Mutational analysis of a minibinder against a DapH/DapD/GlmU-related protein

The target is a bacterial DapH/DapD/GlmU-related protein, possibly a single domain of it. The site is a stretch of strands and loops near its N-terminus.

Target sequence: MNHPVVLRTLRPSAEIAIGEDVGISGASICAATSITIGDGTLLGANVSIVDTDFHPIESAARRYSSMPDPSEHDKVTIGPNVFIGTNTIVLKGSSIGEGSVVGAGSVIKGKFPPRSIIAGNPARVIRQFSVGDSTAHEHRVDQVGER

Starting binder, 75 residues: SRPSAEVTETENGVSLRRKGKGARKINLTYDPDENTFIIPAEDFEAFRKLLKSFKLPIFKATARALVEALKEAAQ

This is the structural model for those sequences.
Amino acid sequence: MNHPVVLRTLRPSAEIAIGEDVGISGASICAATSITIGDGTLLGANVSIVDTDFHPIESAARRYSSMPDPSEHDKVTIGPNVFIGTNTIVLKGSSIGEGSVVGAGSVIKGKFPPRSIIAGNPARVIRQFSVGDSTAHEHRVDQVGER
Amino acid sequence: SRPSAEVTETENGVSLRRKGKGARKINLTYDPDENTFIIPAEDFEAFRKLLKSFKLPIFKATARALVEALKEAAQ
């Protein structure tokens, strides 16, 4: 996939903060307020992250309207060690907790807990990982003799 | 000491290259009126590392401000 990484700020005060070891396979990130992506997170191809509607939702002359005023509630926060599947759209005000996995083609709106599988349009928590849900957990196969 | 790079403003963007043998050139497109950077996907990691080596905040300011900071750091 050859989609470039497009980074855009819409206001002088807007910020895009990308942590260490973040992998981006080609994504569009457009900030009017603040978009933060934590360390080790992977963005699949054609992911789109925005923290604004770009135009008012309630407008009679939307083509000529200005962008809505920014709010602290509009910021987007993506935690560390998150995987966001291909073609996912992350909308204003959303947060994704650390270690979560977002299925391809999802539309993220809202606040999502850490260590969760998240998918759909609109996205929902499908399952949360339990403590010790690692397949490499513990004396591994040696203890149980099997796998 | 500060790492060095070549920063050349082009008609439609910025050309970056870390100084040194074999360093690959990174061609960024930017639109200062829309505050937009376009970075080829295969070059994103190299671009991110270059910003980190100059201790520049990744994407904290307008596209113009980032270009000016890169020019200053590379001098």

All structures are predicted, and every outcome is computed from their interfaces rather than measured. Below, residues numbered up to 26 belong to the target, and those from 34 upward to the binder.

Initially, the binder's fourth strand pairs with the target, with backbone hydrogen bonds from N35, F37 and I39 to target T9, L7 and V5. In the first helix, F44 rests on target V5 and I24. In the following loop, F59 lies against target L7, I16 and I18. Each mutant is built on and compared with the reference, the best design so far.

(1) Scoring of F44W places its predicted binding above the starting design. The indole keeps target V5 and I24, reaches I18 and G23, and hydrogen-bonds to the V22 backbone. It probably suits this patch by combining a broad nonpolar face with an NH donor that phenylalanine lacks. W44 is carried forward.

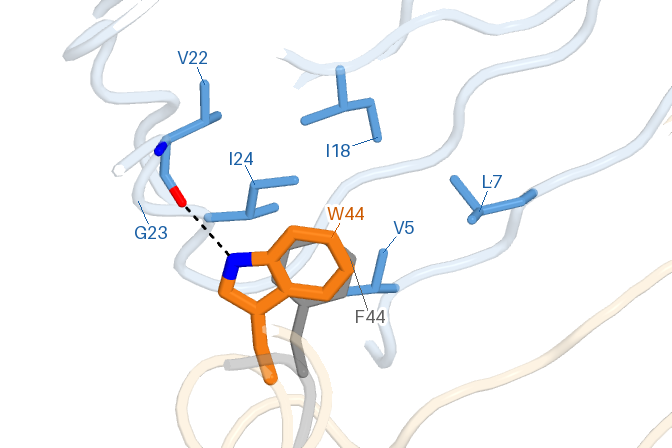
F44W beside target V5, I18, V22 and I24, with the old side chain gray, the new one orange and target residues blue. The close-ups each come from a single predicted structure, whose polar contacts are dashed; some don't hold up in repeat predictions, and the text doesn't count them.

(2) What T36E+K60P does is boost predicted binding. On the pairing strand, E36 keeps the contact with target R8 and adds V6, and its negative charge may complement the arginine. Loop position 60 has no steady target contact either way. The individual contributions are unresolved, and both mutations enter the reference.

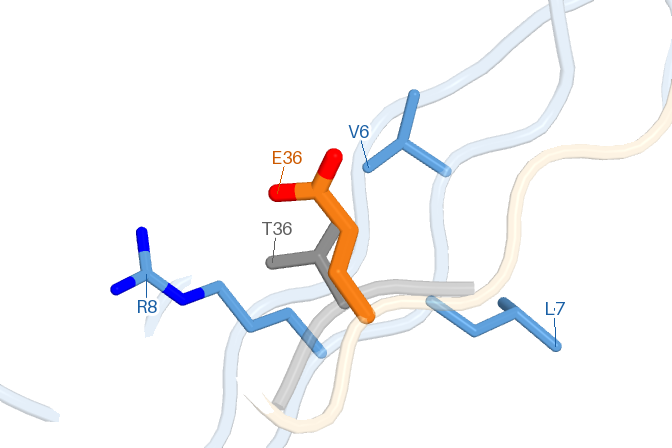
T36E with target V6, L7 and R8.

(3) With A61V, affinity is expected to decrease. This loop alanine only grazes target T9. The valine gains a backbone hydrogen bond to it, but E36 loses its packing on target R8, which may outweigh the gain. The reference stands.

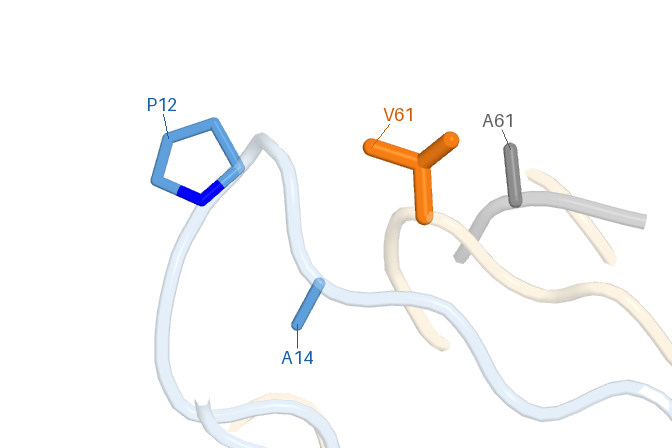
A61V near target P12 and A14.

(4) A41M+K52A ranks below the reference in predicted binding. Both positions are in the first helix. M41 extends from target N2 to S25, while A52 gives up marginal contact with E20 and D21. Binder I38 and W44 lose contact with target V6 and G23, respectively, so the longer methionine may disturb its neighbors. Neither mutation is kept.

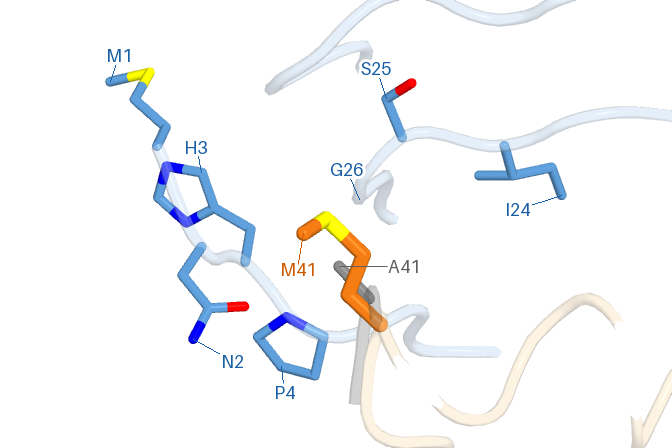
A41M among target N2, P4, I24 and S25.

(5) F37L+F59K strengthens the modelled binding. L37 preserves the strand pairing and adds side-chain packing on target L7. K59 trades nonpolar contacts for a salt bridge with target E15, while binder P60 settles against L7 and R8 and K52 pairs with E20. Better packing and charge pairing could both contribute, and this mutant becomes the reference.

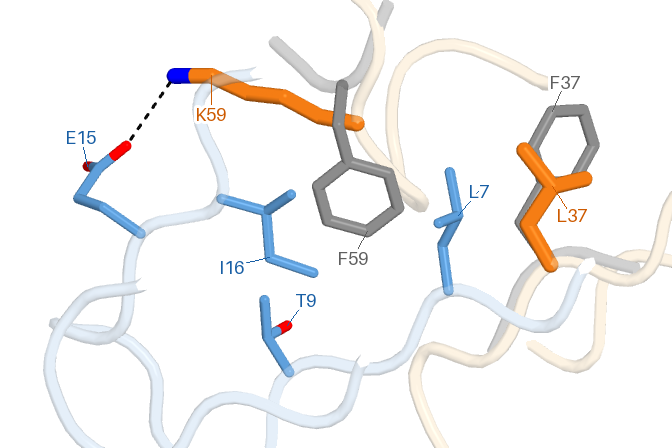
F37L+F59K with target L7, T9, E15 and I16.

(6) With L37W+W44V, predicted affinity falls sharply. No reliable bound arrangement emerges, so new contacts cannot be assigned. Valine lacks the reach and the donor of W44, and tryptophan may crowd the strand beside target L7. Either could be responsible, and both are discarded.

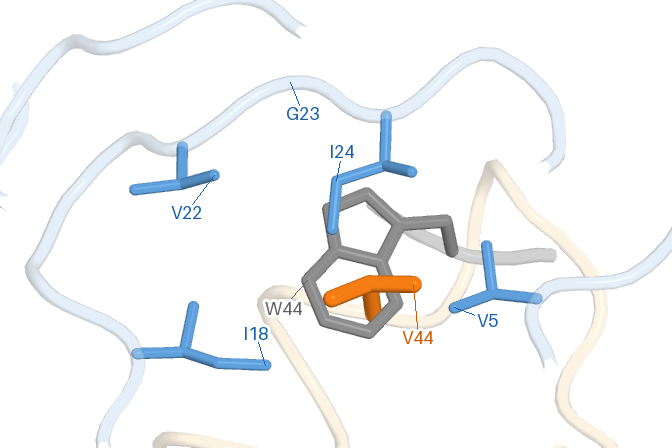
W44V with target V5, I18, V22 and I24.

(7) Scoring puts R48Q+A63P above the reference in predicted binding. Q48 replaces a salt bridge to target D21 with hydrogen bonds to the D21 and V22 backbone. In the second helix, P63 packs against target L7, R8 and T9, where alanine had no steady contact. Binder A61 also pairs with the I16 backbone, although L37 and P60 stop packing on L7. The proline may help seat the adjoining loop, but its effect is not isolated. Both mutations are retained.

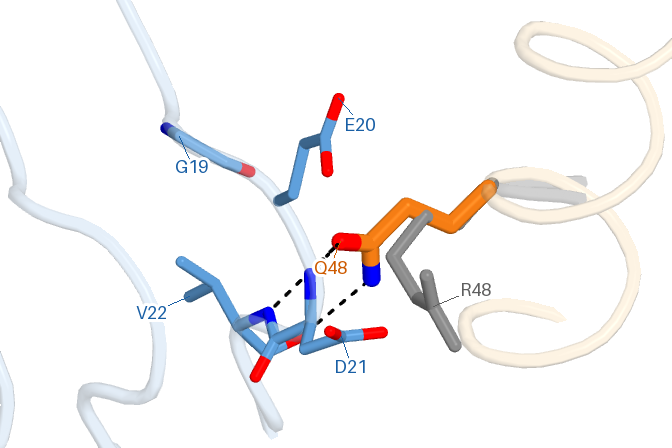
R48Q beside the target loop from G19 to V22.

(8) A41I+Q48L greatly reduces predicted binding. I41 adds contact with target S25. L48 cannot donate the side-chain hydrogen bonds of glutamine and only brushes target V22, while W44 loses I18. A nonpolar group plausibly suits this exposed backbone poorly, though bulk at 41 may also matter. The reference is unchanged.

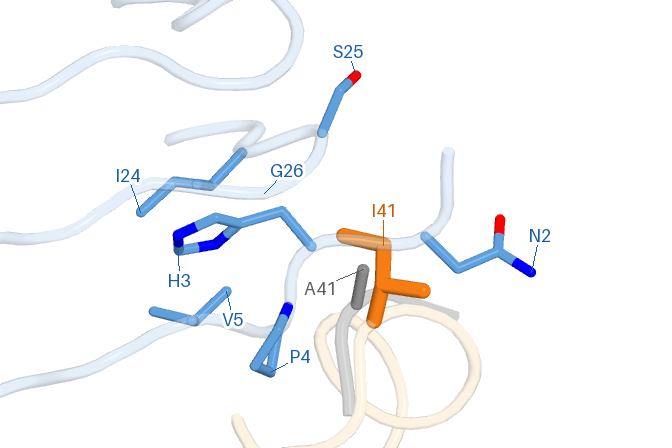
A41I near target N2, P4, I24 and S25.

(9) With N35D, affinity is expected to stay about the same. The aspartate keeps the backbone pairing with target T9 and adds another hydrogen bond to it, while E34 loses its backbone bond to R8. The two changes may offset each other, and N35 stays.

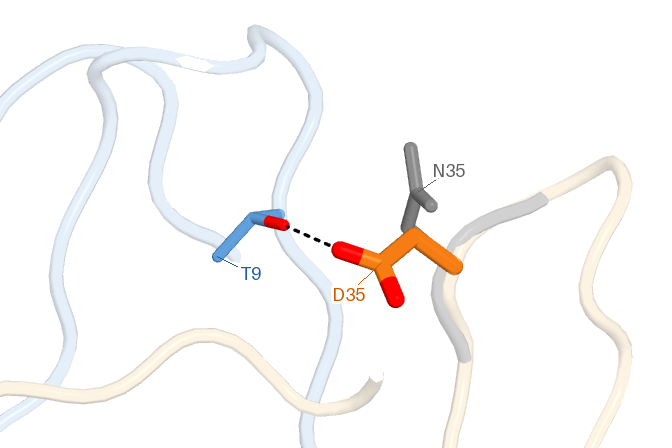
N35D beside target T9.

(10) A41S+A61Y is roughly level with the reference in predicted binding. S41 exchanges packing on target N2 for glancing contacts nearby. Y61 keeps the backbone bond to target I16 and covers L7, I16 and I18. The added nonpolar contact brings no net gain in this pair, which is not adopted.

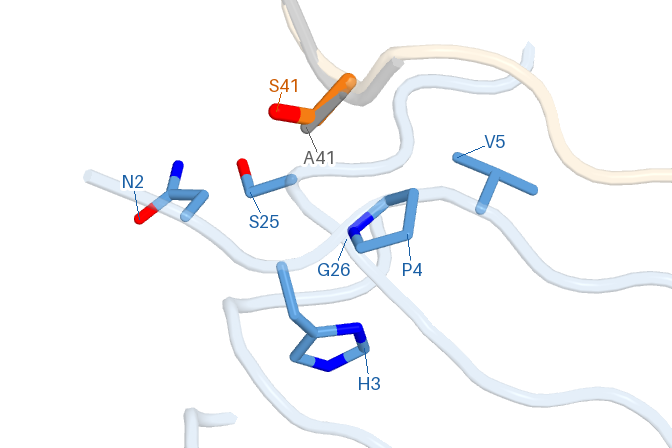
A41S near target N2, P4, V5 and S25.

(11) E34D+P60I lowers the modelled binding. The shorter D34, just before the pairing strand, keeps both the salt bridge and the backbone bond to target R8. I60 gains a backbone bond to I16, but T62 and P63 lose packing on T9 and R8, respectively. Removing the proline may reshape the loop, although D34 cannot be excluded as the cause. Both are dropped.

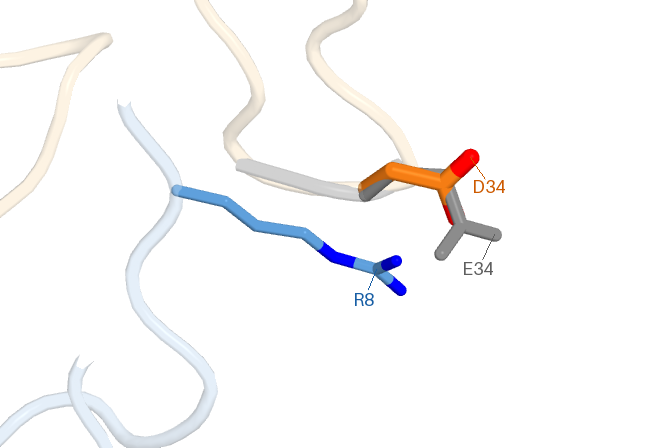
E34D beside target R8.

(12) With L37E, affinity is predicted to fall steeply. The backbone bond to target L7 survives, but binder A61, T62 and P63 lose contacts with target I16, T9 and L7, respectively. A carboxylate beside the nonpolar L7 is probably costly and may unseat the neighboring loop. L37 remains.

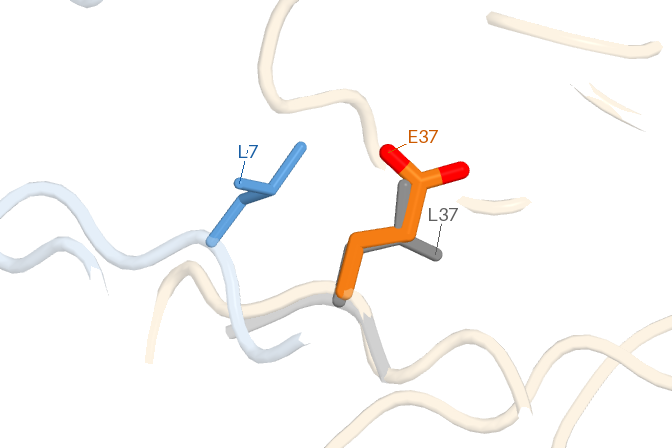
L37E beside target L7.

(13) Scoring of I58A places its predicted binding above the reference. Neither residue makes steady contact with the target, so the effect appears indirect. K59 gains a salt bridge with target E20 and A61 packs on E15, while P63 loses R8. The smaller side chain may let the loop settle differently. A58 is carried forward.

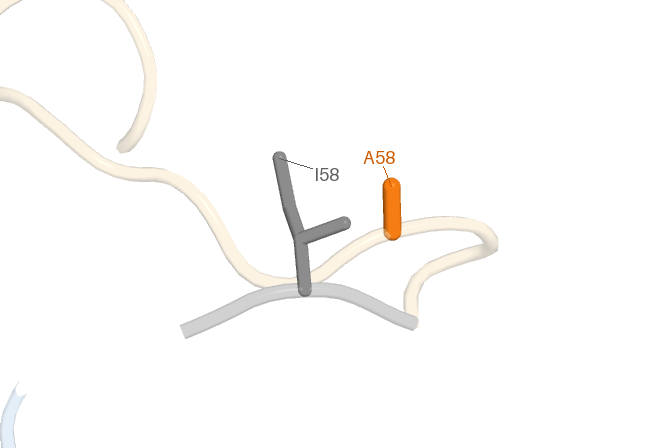
I58A, with no target residue close enough to be drawn.

(14) What A61V does on this newer reference is reduce predicted binding. The valine keeps the backbone bond to target I16 and shifts its packing from E15 to I16, while the K59 salt bridge to E20 disappears. Together with mutant 3, this suggests that branching close to the backbone fits the loop poorly; size alone is a weaker explanation, since tyrosine is tolerated in mutant 10. A61 stays.

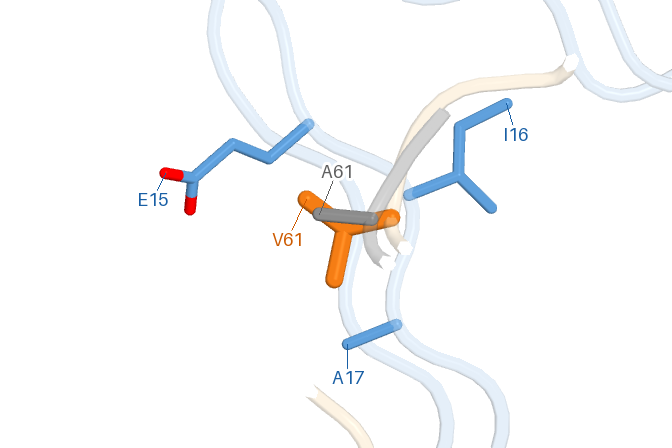
A61V with target E15, I16 and A17.

(15) With E36Q+K59N, affinity will probably decrease. Q36 packs on target V6 and R8 as before, but without a charge. N59 rests on A17 and loses both the E20 salt bridge and a hydrogen bond to the I18 backbone. Weaker charge complementarity at either position is a plausible cause, and neither mutation is kept.

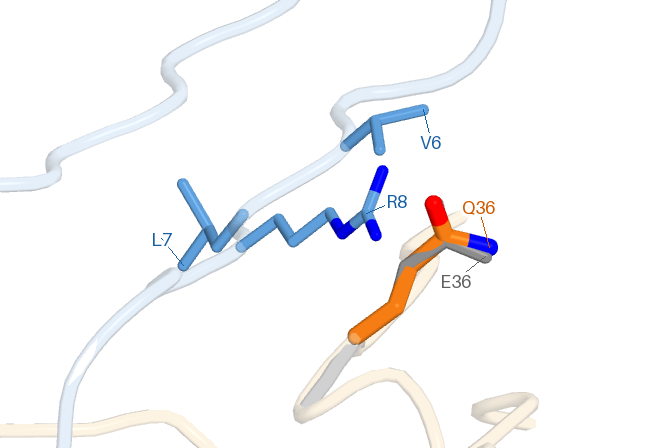
E36Q with target V6, L7 and R8.

(16) E34D+P63V falls below the reference in predicted binding. D34 preserves the contacts with target R8. V63 keeps L7 and T9 and adds packing on R8 and a backbone bond to T9, but K59 loses E20. As in mutant 11, the aspartate accompanies the removal of a proline, so their effects cannot be separated. The reference stands.

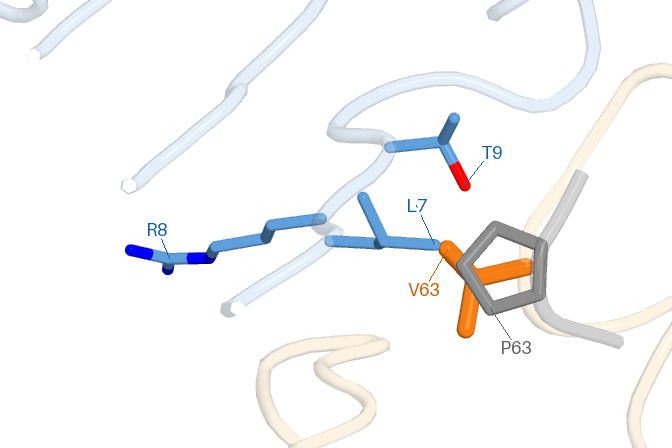
P63V with target L7, R8 and T9.

(17) Q48Y+T62H greatly weakens the modelled binding. Q48 by now only skims the target loop from G19 to V22, whereas Y48 packs on E20 and D21 and hydrogen-bonds along the backbone. H62 moves from target T9 to P12, and K59 loses its salt bridge to E20. Tyrosine may compete for that glutamate, but the contacts do not explain so large a drop. Both mutations are rejected.

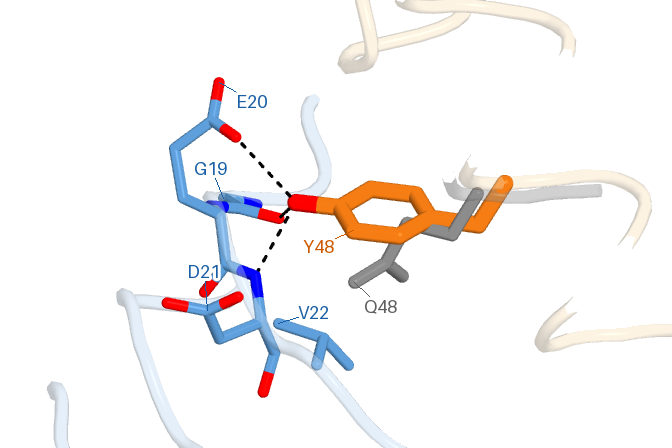
Q48Y beside target G19, E20, D21 and V22.

(18) With N35D+Q48R, affinity is expected to increase. D35 adds a hydrogen bond to target T9, while E34 loses its backbone bond to R8 and P63 leaves T9. The restored R48 now packs on target I18 and hydrogen-bonds to the I18 and G19 backbone, a role suited to its long chain and donor-rich tip. Because N35D alone is neutral in mutant 9, arginine is the likelier contributor, although that comparison predates I58A. Both are retained.

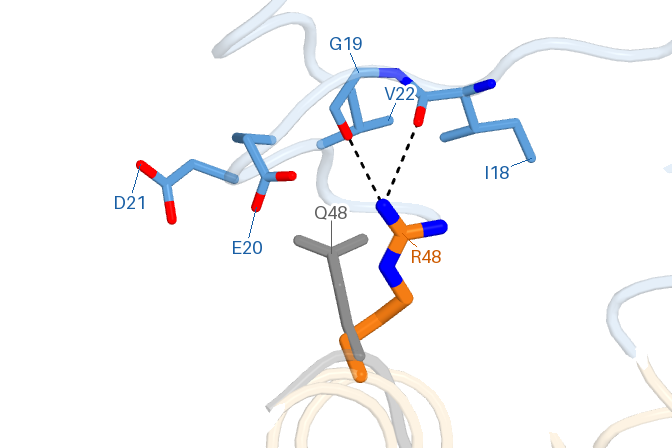
Q48R with target I18, G19, E20 and D21.

Mutant 18 is the best design overall, with a confidently modelled interface and predicted binding far above the start. It carries N35D+T36E+F37L+F44W+I58A+F59K+K60P+A63P, with position 48 back to arginine.

Final sequence: SRPSAEVTETENGVSLRRKGKGARKINLTYDPDEDELIIPAEDWEAFRKLLKSFKLPAKPATPRALVEALKEAAQ

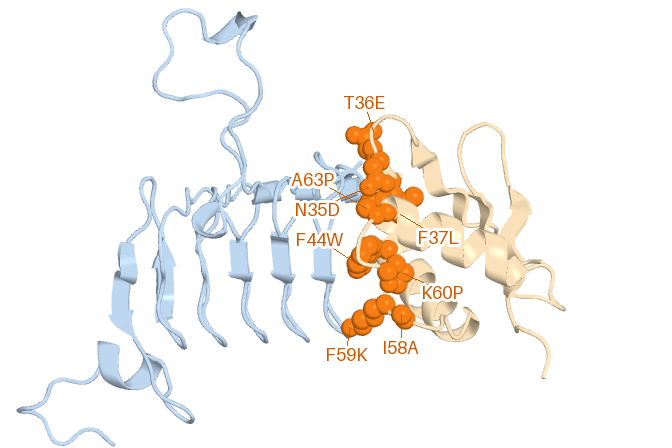
The final complex, with the target pale blue, the binder pale orange and side chains that differ from the start as orange spheres.

For this target, the predictions favor a binder strand whose positions 35, 37 and 39 pair with target T9, L7 and V5, with leucine at 37 and glutamates at 34 and 36 near target R8. They favor tryptophan at 44, covering target V5, I18 and I24 while bonding to the V22 backbone. The preferred loop has alanines at 58 and 61, the latter paired with target I16, and a lysine at 59 that reaches E20. Paired mutations also point, less firmly, to prolines at 60 and 63, a small residue at 41, and a flexible hydrogen-bond donor such as arginine at 48.

The clearest changes to avoid are glutamate at 37 and valine at 61. Aspartate at 34, large nonpolar residues at 41, leucine or tyrosine at 48, histidine at 62 and the L37W+W44V combination are also disfavored, though only as parts of double mutants. Extra contacts at one position often fail to improve predicted binding when established contacts are lost elsewhere.